# A nanobody interface with a Chloroflexota plasmid stabilization protein

## The starting interface

The starting design is a 117-residue nanobody that sets its three CDR loops against a strand and the adjoining helix of a plasmid stabilization system protein from Chloroflexota. All structures here are modelled, and every gain, loss or lack of change in binding is a computed estimate rather than a measurement.

Target sequence: MRPSRRYRFIFAPVTREHLAAIDRQYHGLIRDVLETQLRFEPLVAVRNRQPLKRPILGAEWKIRFGPGNRFRVFYRVDEGEGSVYILAIGEKRGNTLWIGGEEIVT

Starting nanobody: EVQLVESGGGLVQPGGSLRLSCAASGGTSSSYTTGWFRQAPGKEREFVAAISPKFGNTAYADSVKGRFTISADNSKNTAYLQMNSLKPEDTAVYYCAKEEFLEPTDWGQGTLVTVSS

Structure prediction before any mutation:
């Protein structure tokens, strides 16, 4: 049987500059992970996809992925609309999260 | 499929203002990010501003920050670009677009803005 729901992706405009701060060789990977992991089950918690304890830039969820588990996408879901809002895209450098070339204190 | 129609372009003197409109039909503007782009003669099309609904935000190209303001009226399925303090360098055909994955997928026909004394 088909999945019950396919979510729309809505990118916050600021994520353009967040992606620009990530090496272009990984942009395809980011797109693929969003498509395979957030398209149908954005609200299902698994090891690499979890709700946030505190909102980050309006996001309520994050997904971790990529080489060394270094990439993060922060998102929020509107169940009524069937939309996943992509609100920030970052990467870990050591223990530090960077979004758009800015260090984020967590 | 979304159909986009720009309006509000024209001839204006340096320092003047214009407001562009992007009316959408065949879709709901509250379900996607709308961007404004422009193309000056002999140049590549460039990003100007974008707005997303609800939990999203706005963003602007550095060259227009503080002078241009993007807004939306979702009840009218319309986005607006308020352009103030216009300069000759702002002369271009302005396009609105629906974006998916931060890439334009549907374009309007464009509206010409000429800033000249």
């Amino acid at each position: 049987m088909r999945p019950s729901r396919r979510y729309r992706f809505i990118f916050a405009p600021v994520t353009r500059e967040h992606l620009a701060a990530i090496d272009r060789q990984y942009h395809g990977l980011i797109r693929d992970v969003l498509e395979t992991q957030l398209r149908f089950e954005p609200l299902v918690a698994v090891r690499n996809r979890q709700p946030l304890k505190r909102p980050i830039l309006g996001a309520e969820w994050k997904i971790r992925f990529g080489p060394g588990n270094r990439f993060r996408v922060f998102y929020r879901v509107d169940e009524g609309e069937g939309s996943v809002y992509i609100l920030a895209i970052g990467e870990k450098r050591g223990n530090t999260l960077w979004i758009g070339g800015e260090e984020i204190v967590t | 499929e979304v159909q986009l129609v720009e309006s509000g372009g024209g001839l204006v003197q340096p320092g003047g203002s214009l407001r562009l409109s992007c009316a959408a039909s065949g879709g709901t503007s509250s379900s996607y990010t709308t961007g404004w782009f422009r193309q000056a003669p002999g140049k590549e099309r460039e990003f100007v501003a974008a707005i997303s609904p609800k939990f999203g935000n706005t963003a602007y190209a550095d060259s227009v920050k503080g002078r241009f303001t993007i807004s939306a009226d979702n009840s009218k399925n319309t986005a607006y670009l308020q352009m103030n303090s216009l300069k000759p360098e702002d002369t271009a055909v302005y396009y609105c677009a629906k974006e998916e994955f931060l890439e334009p997928t549907d374009w309007g026909q464009g509206t010409l803005v000429t800033v000249s004394s």

Residues are numbered sequentially along each chain, without an antibody numbering scheme. In CDR1, S31 lies against target R8, and T33 hydrogen-bonds to the backbone of target F11. Binder A50, S52 and A59 surround target P13, while P53 rests on target I10. Further along CDR2, K54 forms salt bridges with target D78 and E81, and both K54 and F55 lean on target Y85. In CDR3, F101 lies against target F9, F11 and R31. Target R16 is held by binder E99, L102 and the framework residue F47.

Each mutant is built from and compared with the reference, the best design up to that point. Substitutions always refer to the binder.

## Contacts across the three loops

The first mutant combines S31N, N57S and F101Y. In the reference, S31 meets target R8, N57 grazes target A12 and P13, and F101 contacts target F9, F11 and R31. Predicted binding is much weaker. No reliable pose emerges, so the loss cannot be traced to a particular contact.

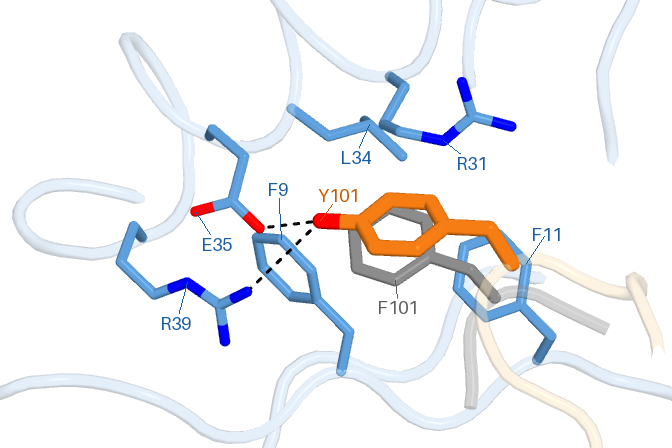
F101Y near target F9, F11, R31 and E35, with the old side chain in gray, the new one in orange and target residues in blue. The close-ups each come from a single predicted structure, whose polar contacts are dashed; some don't hold up in repeat predictions, and the text doesn't count them.

G56F, T58I and L102F come next. G56 skims target A12, Y85 and L87, and T58 skims P13. L102 sits against target F11, T15 and R16, with a backbone hydrogen bond to R16. The combination is expected to hurt badly, and its placement is uncertain. Every substitution adds bulk, so crowding is plausible, though its source is unresolved.

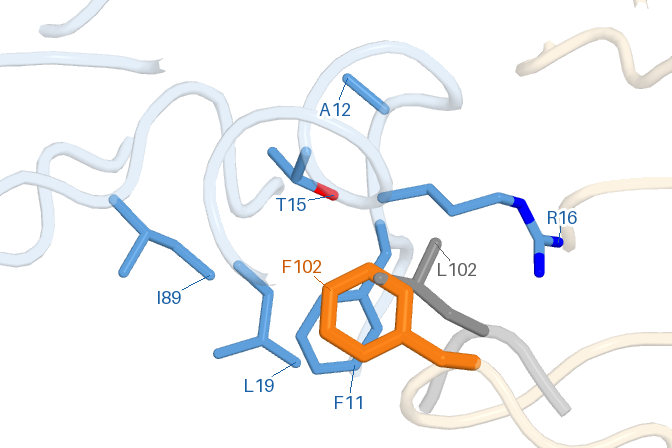
L102F beside target F11, T15, R16 and L19.

Another mutant carries S30A, S31F and S52A. These serines respectively brush target I10 and Y85, contact R8, and rest on P13. Predicted affinity falls. F31 reaches target R8 and E81, and N57 settles on A12, but A30 has no lasting contact, A52 only grazes the target, and K54 leaves Y85. Looser packing around target P13 and Y85 may outweigh the additions.

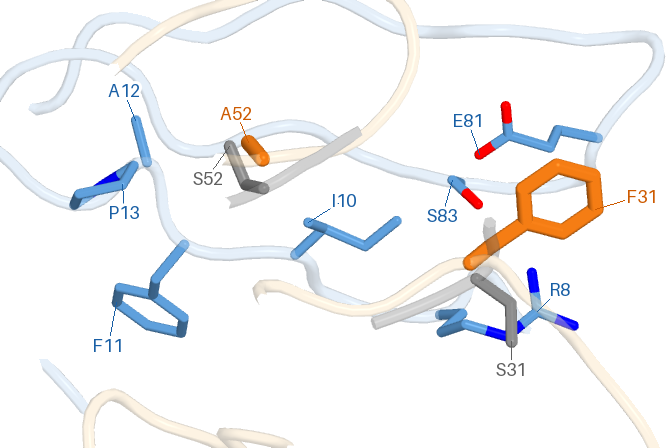
S31F and S52A with target R8, I10, P13 and E81.

S52F, N57W and E99Y place aromatic rings at the serine on target P13, the asparagine near A12 and P13, and the glutamate paired with R16. Together they are predicted to be severely damaging. The model offers no dependable pose. Tyrosine cannot keep the salt bridge, and the two CDR2 rings may compete for space, but neither effect is isolated.

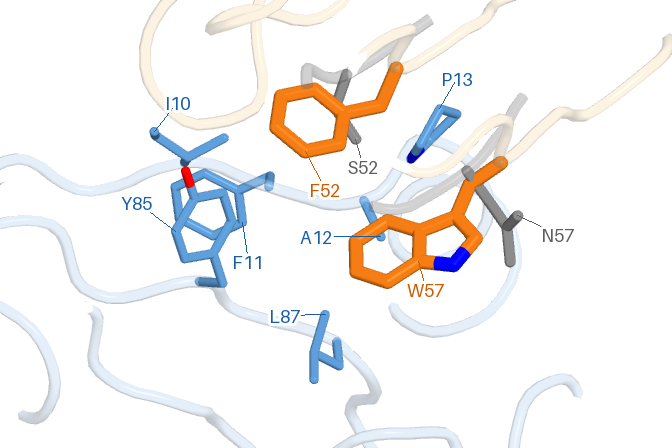
S52F and N57W near target I10, A12, P13 and Y85.

Y32F alone removes the hydroxyl from a CDR1 residue that only just reaches target I10. It is predicted to be tolerated, with essentially no change, and is not retained. F32 makes the same faint contact, suggesting that the hydroxyl contributes little.

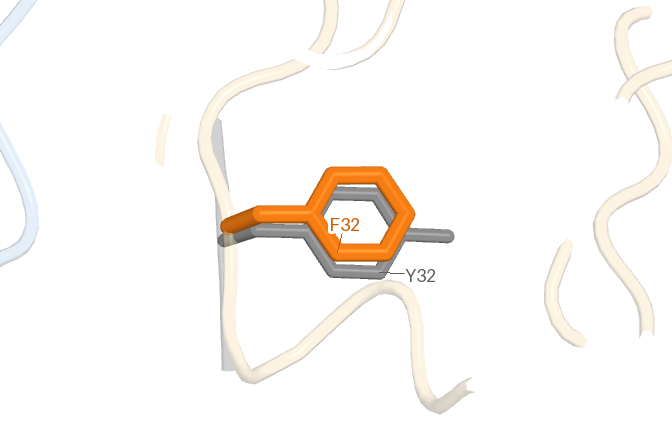
Y32F, with no target residue close enough to be drawn.

## CDR2 and the surface around target P13

I51L and G56I alter marginal contacts: I51 with target P13, and G56 with target A12, Y85 and L87. The pair is predicted to weaken binding. L51 remains peripheral and I56 finds target L57, while binder L102 loses its backbone hydrogen bond to R16. Replacing the flexible glycine may shift how the whole nanobody sits.

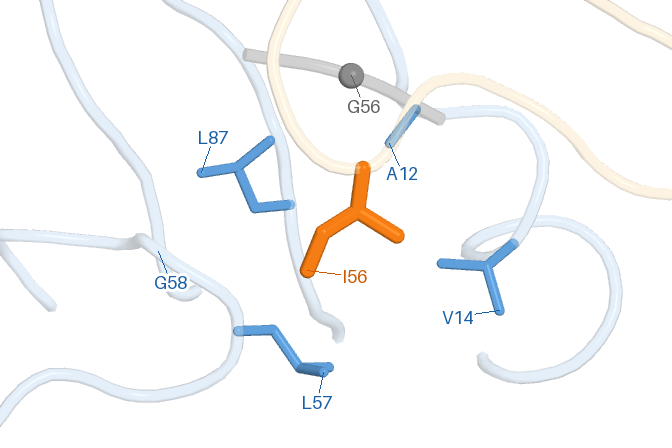
G56I among target A12, V14, L57 and L87.

S31V, S52I and F55Y replace the residues lying on target R8, on P13, and on R76, D78 and Y85, respectively. Predicted affinity falls sharply. I52 spreads over target I10, A12, P13 and Y85, but V31 trades R8 for E81 and Y55 keeps only Y85. Binder P53 also leaves I10, and K54 leaves Y85. These losses may explain the result, without singling out a substitution.

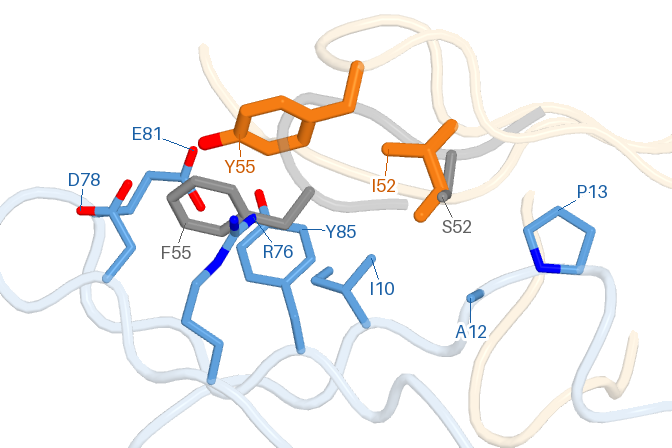
S52I and F55Y with target I10, P13, R76, D78 and Y85.

## CDR1, CDR3 and their neighbours

S31N, Y32F and F101Y act on the contact with target R8, the faint contact with I10, and the ring against F9, F11 and R31. This mutant is expected to help and becomes the reference, carrying all three substitutions forward. N31 adds a hydrogen bond to target R8, while Y101 preserves the ring's packing and hydrogen-bonds to target E35. Since Y32F was neutral alone, the polar contacts are the likelier explanation. The first mutant shared S31N and F101Y, which casts suspicion on its N57S.

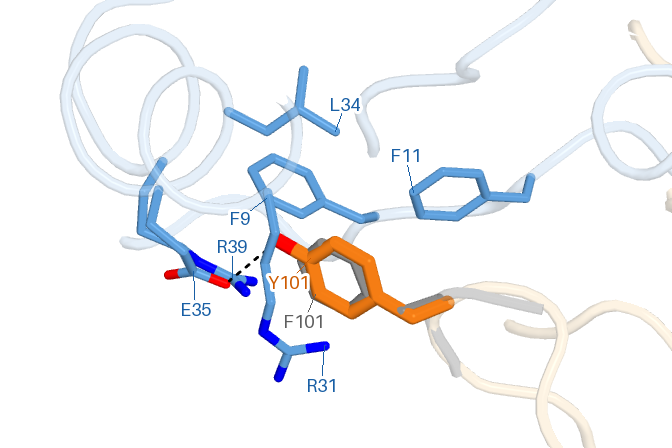
F101Y with target F9, F11, R31, L34 and E35.

N31Q and P53W lengthen the amide bonded to target R8 and replace the proline resting on I10. Predicted binding is weaker. Q31 keeps the hydrogen bond and packing, whereas W53 finds no stable partner. The lost I10 contact, and perhaps the loop shape that proline imposes, are the likelier causes.

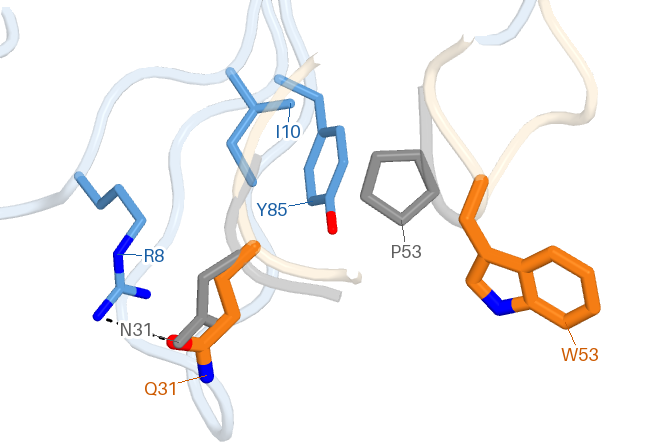
N31Q and P53W near target R8, I10 and Y85.

N57S is then tried alone. In the current reference, N57 lies against target V14 and hydrogen-bonds to its backbone. Predicted affinity falls steeply, and the complex has no well-defined pose. With the rest of CDR2 as it stands, the shorter serine may be unable to secure this edge of the interface.

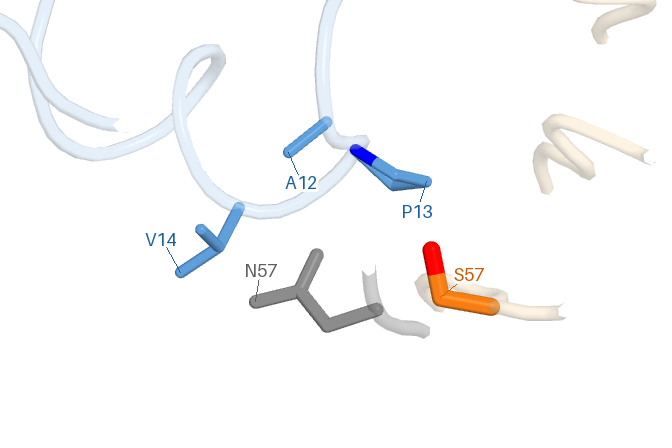
N57S beside target A12, P13 and V14.

S52R and Y101F change the serine on target P13 and the tyrosine bonded to target E35. They are predicted to weaken binding greatly. No trustworthy pose is found. Arginine brings a long, charged side chain to a mostly nonpolar patch, and phenylalanine cannot make the hydrogen bond, so both may contribute.

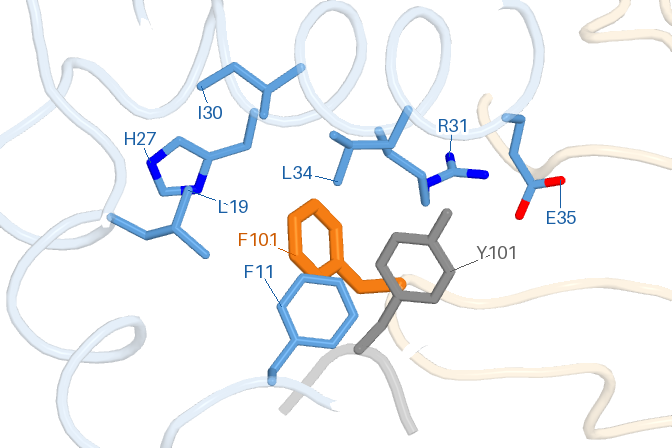
Y101F with target F11, L19, R31, L34 and E35.

A50V, G56Q and T58K enlarge the alanine against target P13, the glycine near A12, Y85 and L87, and the threonine that grazes P13. The set is predicted to be highly damaging, leaving the binding mode unresolved. Limited room is a possible cause. As in the earlier mutants that replace G56, other substitutions prevent a firm attribution.

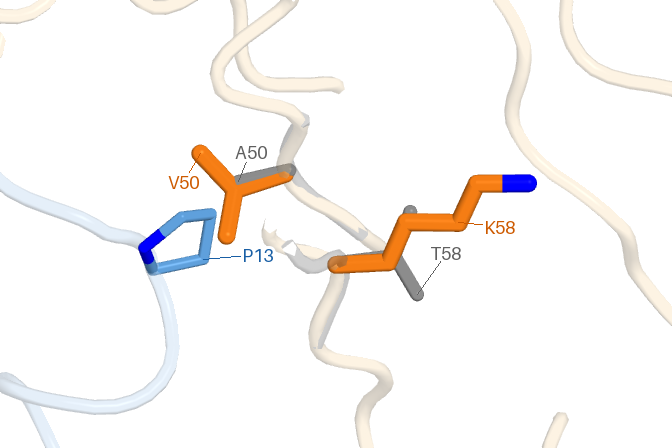
A50V and T58K near target P13, with the mutant laid onto the earlier design's pose.

Y101F by itself removes only the hydroxyl that links the CDR3 ring to target E35. This is expected to hurt. F101 still contacts target F9, F11 and R31, and also lies against L34 and E35, but the hydrogen bond is gone. The comparison isolates the hydroxyl and suggests that packing does not substitute for its polar interaction.

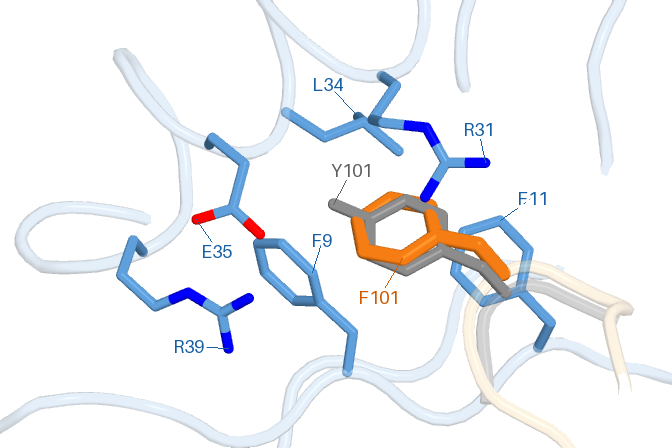
Y101F among target F9, F11, R31, L34 and E35.

## Binder positions 52 and 57

S52L replaces the small polar residue on target P13 with a larger hydrophobic one. It is predicted to strengthen binding, and the mutant becomes the reference. L52 covers target I10, A12, P13 and Y85, and binder N57 now sits against A12 and P13 as well. Better filling of this nonpolar patch probably outweighs a new close approach between the like charges of binder K98 and target R8. I52 reached the same residues in a mutant predicted to bind far more weakly, so side-chain shape or the accompanying substitutions must also matter.

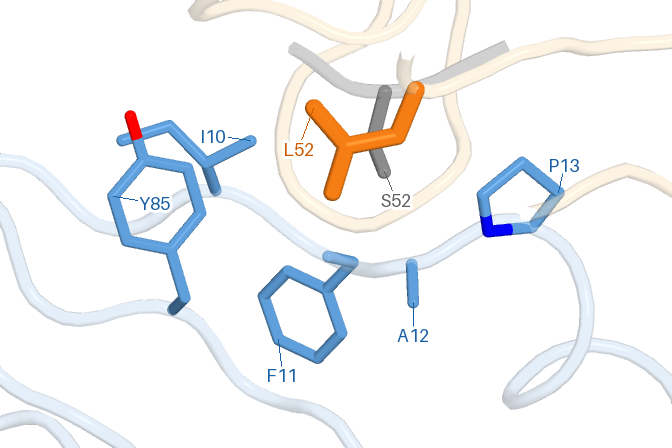
S52L with target I10, A12, P13 and Y85.

L52V and E99D shorten both the leucine on that patch and the glutamate paired with target R16. Predicted binding is far weaker, with no credible pose. Each substitution preserves chemical character but reduces reach, which could leave the patch underfilled, strain the salt bridge, or both.

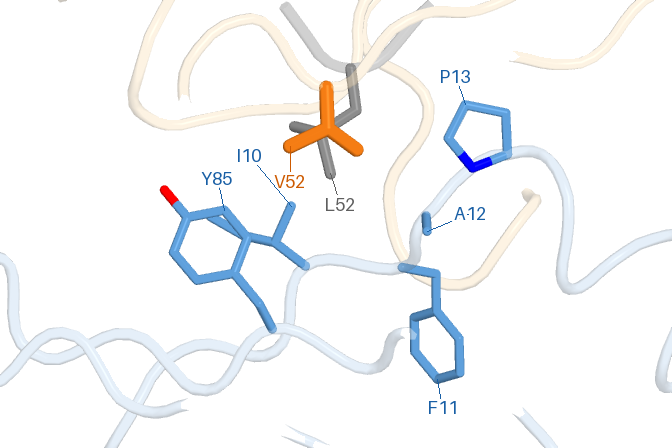
L52V near target I10, A12, P13 and Y85.

N57F replaces an asparagine that now contacts target A12, P13 and V14 and hydrogen-bonds to the V14 backbone. Predicted affinity falls a long way. F57 lies on target A12 and L87, having lost P13, V14 and the hydrogen bond. The exposed backbone appears to need a polar partner that the ring cannot provide.

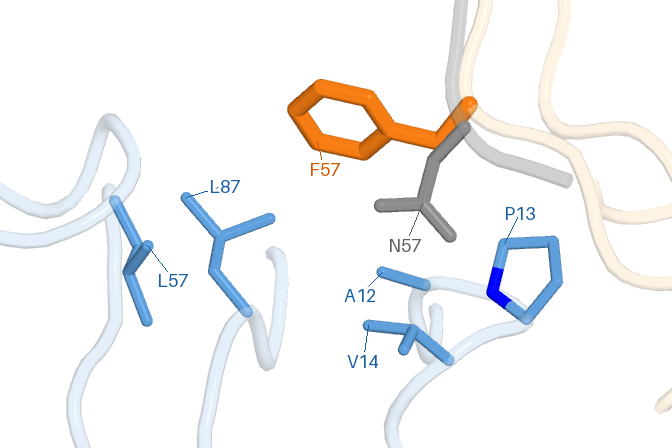
N57F with target A12, P13, V14 and L87.

F32I, K54V and N57M are combined next. F32 grazes target I10, K54 pairs with D78 and E81 while leaning on Y85, and N57 bonds to the V14 backbone. This mutant is expected to hurt considerably. I32 stays peripheral, V54 keeps only target Y85, and M57 contacts P13 and L87 without the hydrogen bond. Binder N31 gains a bond to target E81 and K98 moves away from R8, but these changes apparently cannot offset the lost polar anchors.

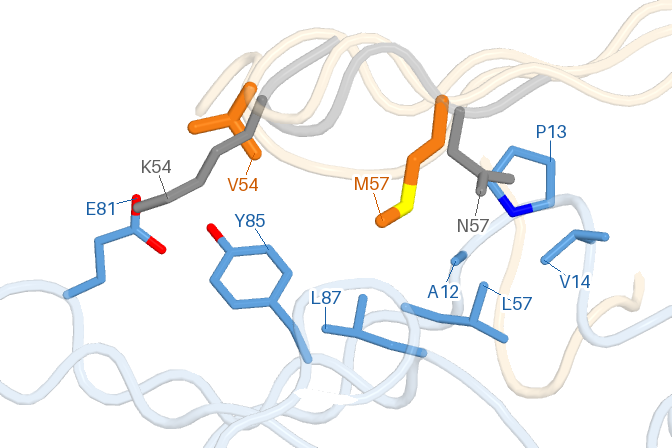
N57M and K54V with target P13, V14, E81, Y85 and L87.

S29V and N57S change a CDR1 serine with no consistent target contact and the asparagine alongside target A12, P13 and V14. The pair is predicted to be advantageous, and both substitutions pass into the new reference. S57 keeps the A12 contact and the V14 backbone bond, while V29 stays off the target. Elsewhere, binder N31 hydrogen-bonds to target E81 and F55 meets target G58. Both earlier N57S mutants had serine at position 52, so L52 may provide support that lets the shorter residue work. An indirect effect of V29 is also possible.

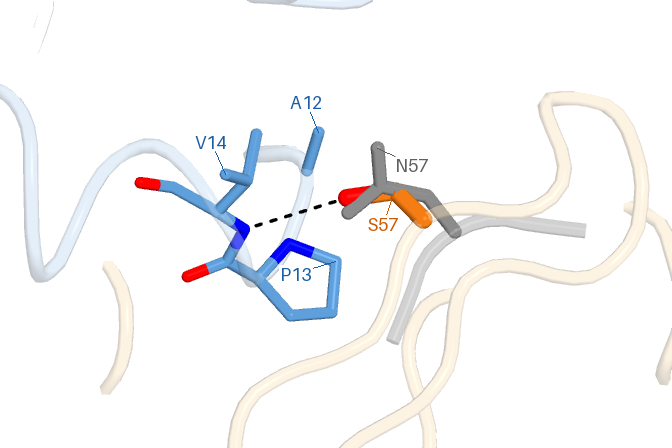
N57S next to target A12, P13 and V14.

## The hydrophobic contacts of CDR2 and CDR3

L52F and L102P replace the leucine over target I10, A12, P13 and Y85, and the leucine that contacts F11 and R16 and bonds to R16 through its backbone. Predicted binding is about the same, and the reference stands. F52 covers the same patch, but P102 has no persistent contact. Binder K54 loses its salt bridges and S57 leaves target A12. In exchange, binder E100 meets target R8 and Y101 forms a backbone-to-backbone hydrogen bond with F9, so gains and losses may balance.

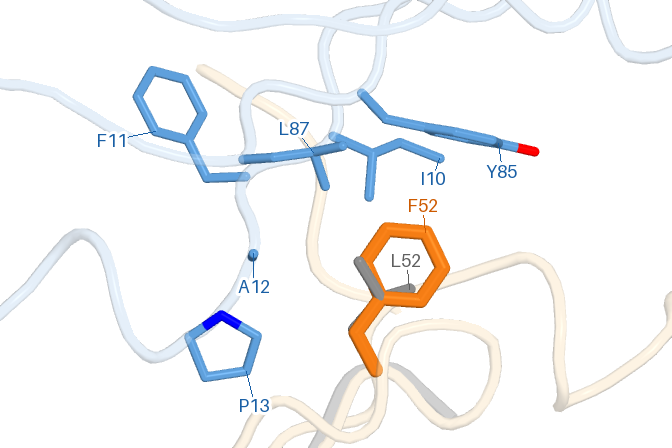
L52F with target I10, A12, P13 and Y85.

## What the target asks of a binder

The best design carries S29V, S31N, Y32F, S52L, N57S and F101Y. Its modelled interface is well defined, and its predicted binding is much stronger than that of the starting nanobody.

Final nanobody: EVQLVESGGGLVQPGGSLRLSCAASGGTVSNFTTGWFRQAPGKEREFVAAILPKFGSTAYADSVKGRFTISADNSKNTAYLQMNSLKPEDTAVYYCAKEEYLEPTDWGQGTLVTVSS

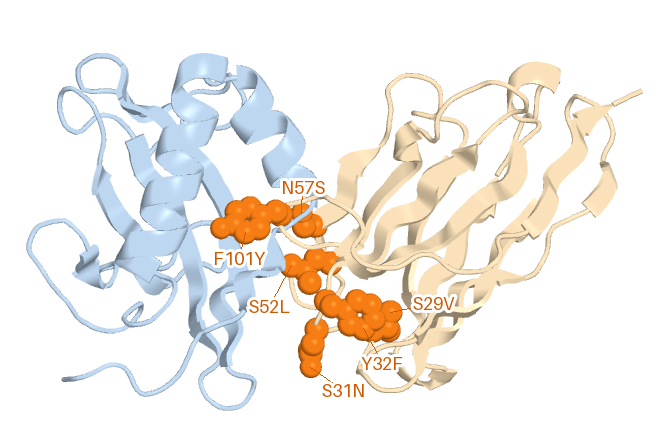
The whole final complex, with the target in pale blue, the binder in pale orange and side chains that differ from the start as orange spheres.

The predictions favor a hydrophobic centre bordered by well-placed polar groups. At binder position 52, leucine is the best-supported cover for target I10, A12, P13 and Y85, although phenylalanine is tolerated alongside L102P. At position 101, tyrosine supplies both a ring for target F9, F11 and R31 and a hydroxyl for E35. Position 57 suits a small polar residue that can bond to the target V14 backbone: asparagine, or serine in the setting of L52 and V29.

Around these positions, the favored design keeps binder T33 on the target F11 backbone, alanines 50 and 59 against P13, and F55 against R76, Y85 and L87. Binder N31 ends up hydrogen-bonded to target E81. Complementary charges pair binder K54 with target D78 and E81, and binder E99 with target R16, which F47 and L102 also flank. The evidence for these residues is less direct, and the contacts of K54 and L102 can apparently be traded for others.

The predictions argue most clearly against removing the Y101 hydroxyl or placing a large nonpolar residue at position 57. Replacing G56, P53 or E99 also warrants caution, although each was changed only in combination. Finally, a substitution has to be judged in its surroundings, since N57S is predicted to be severely damaging in one background yet belongs to the best design in another.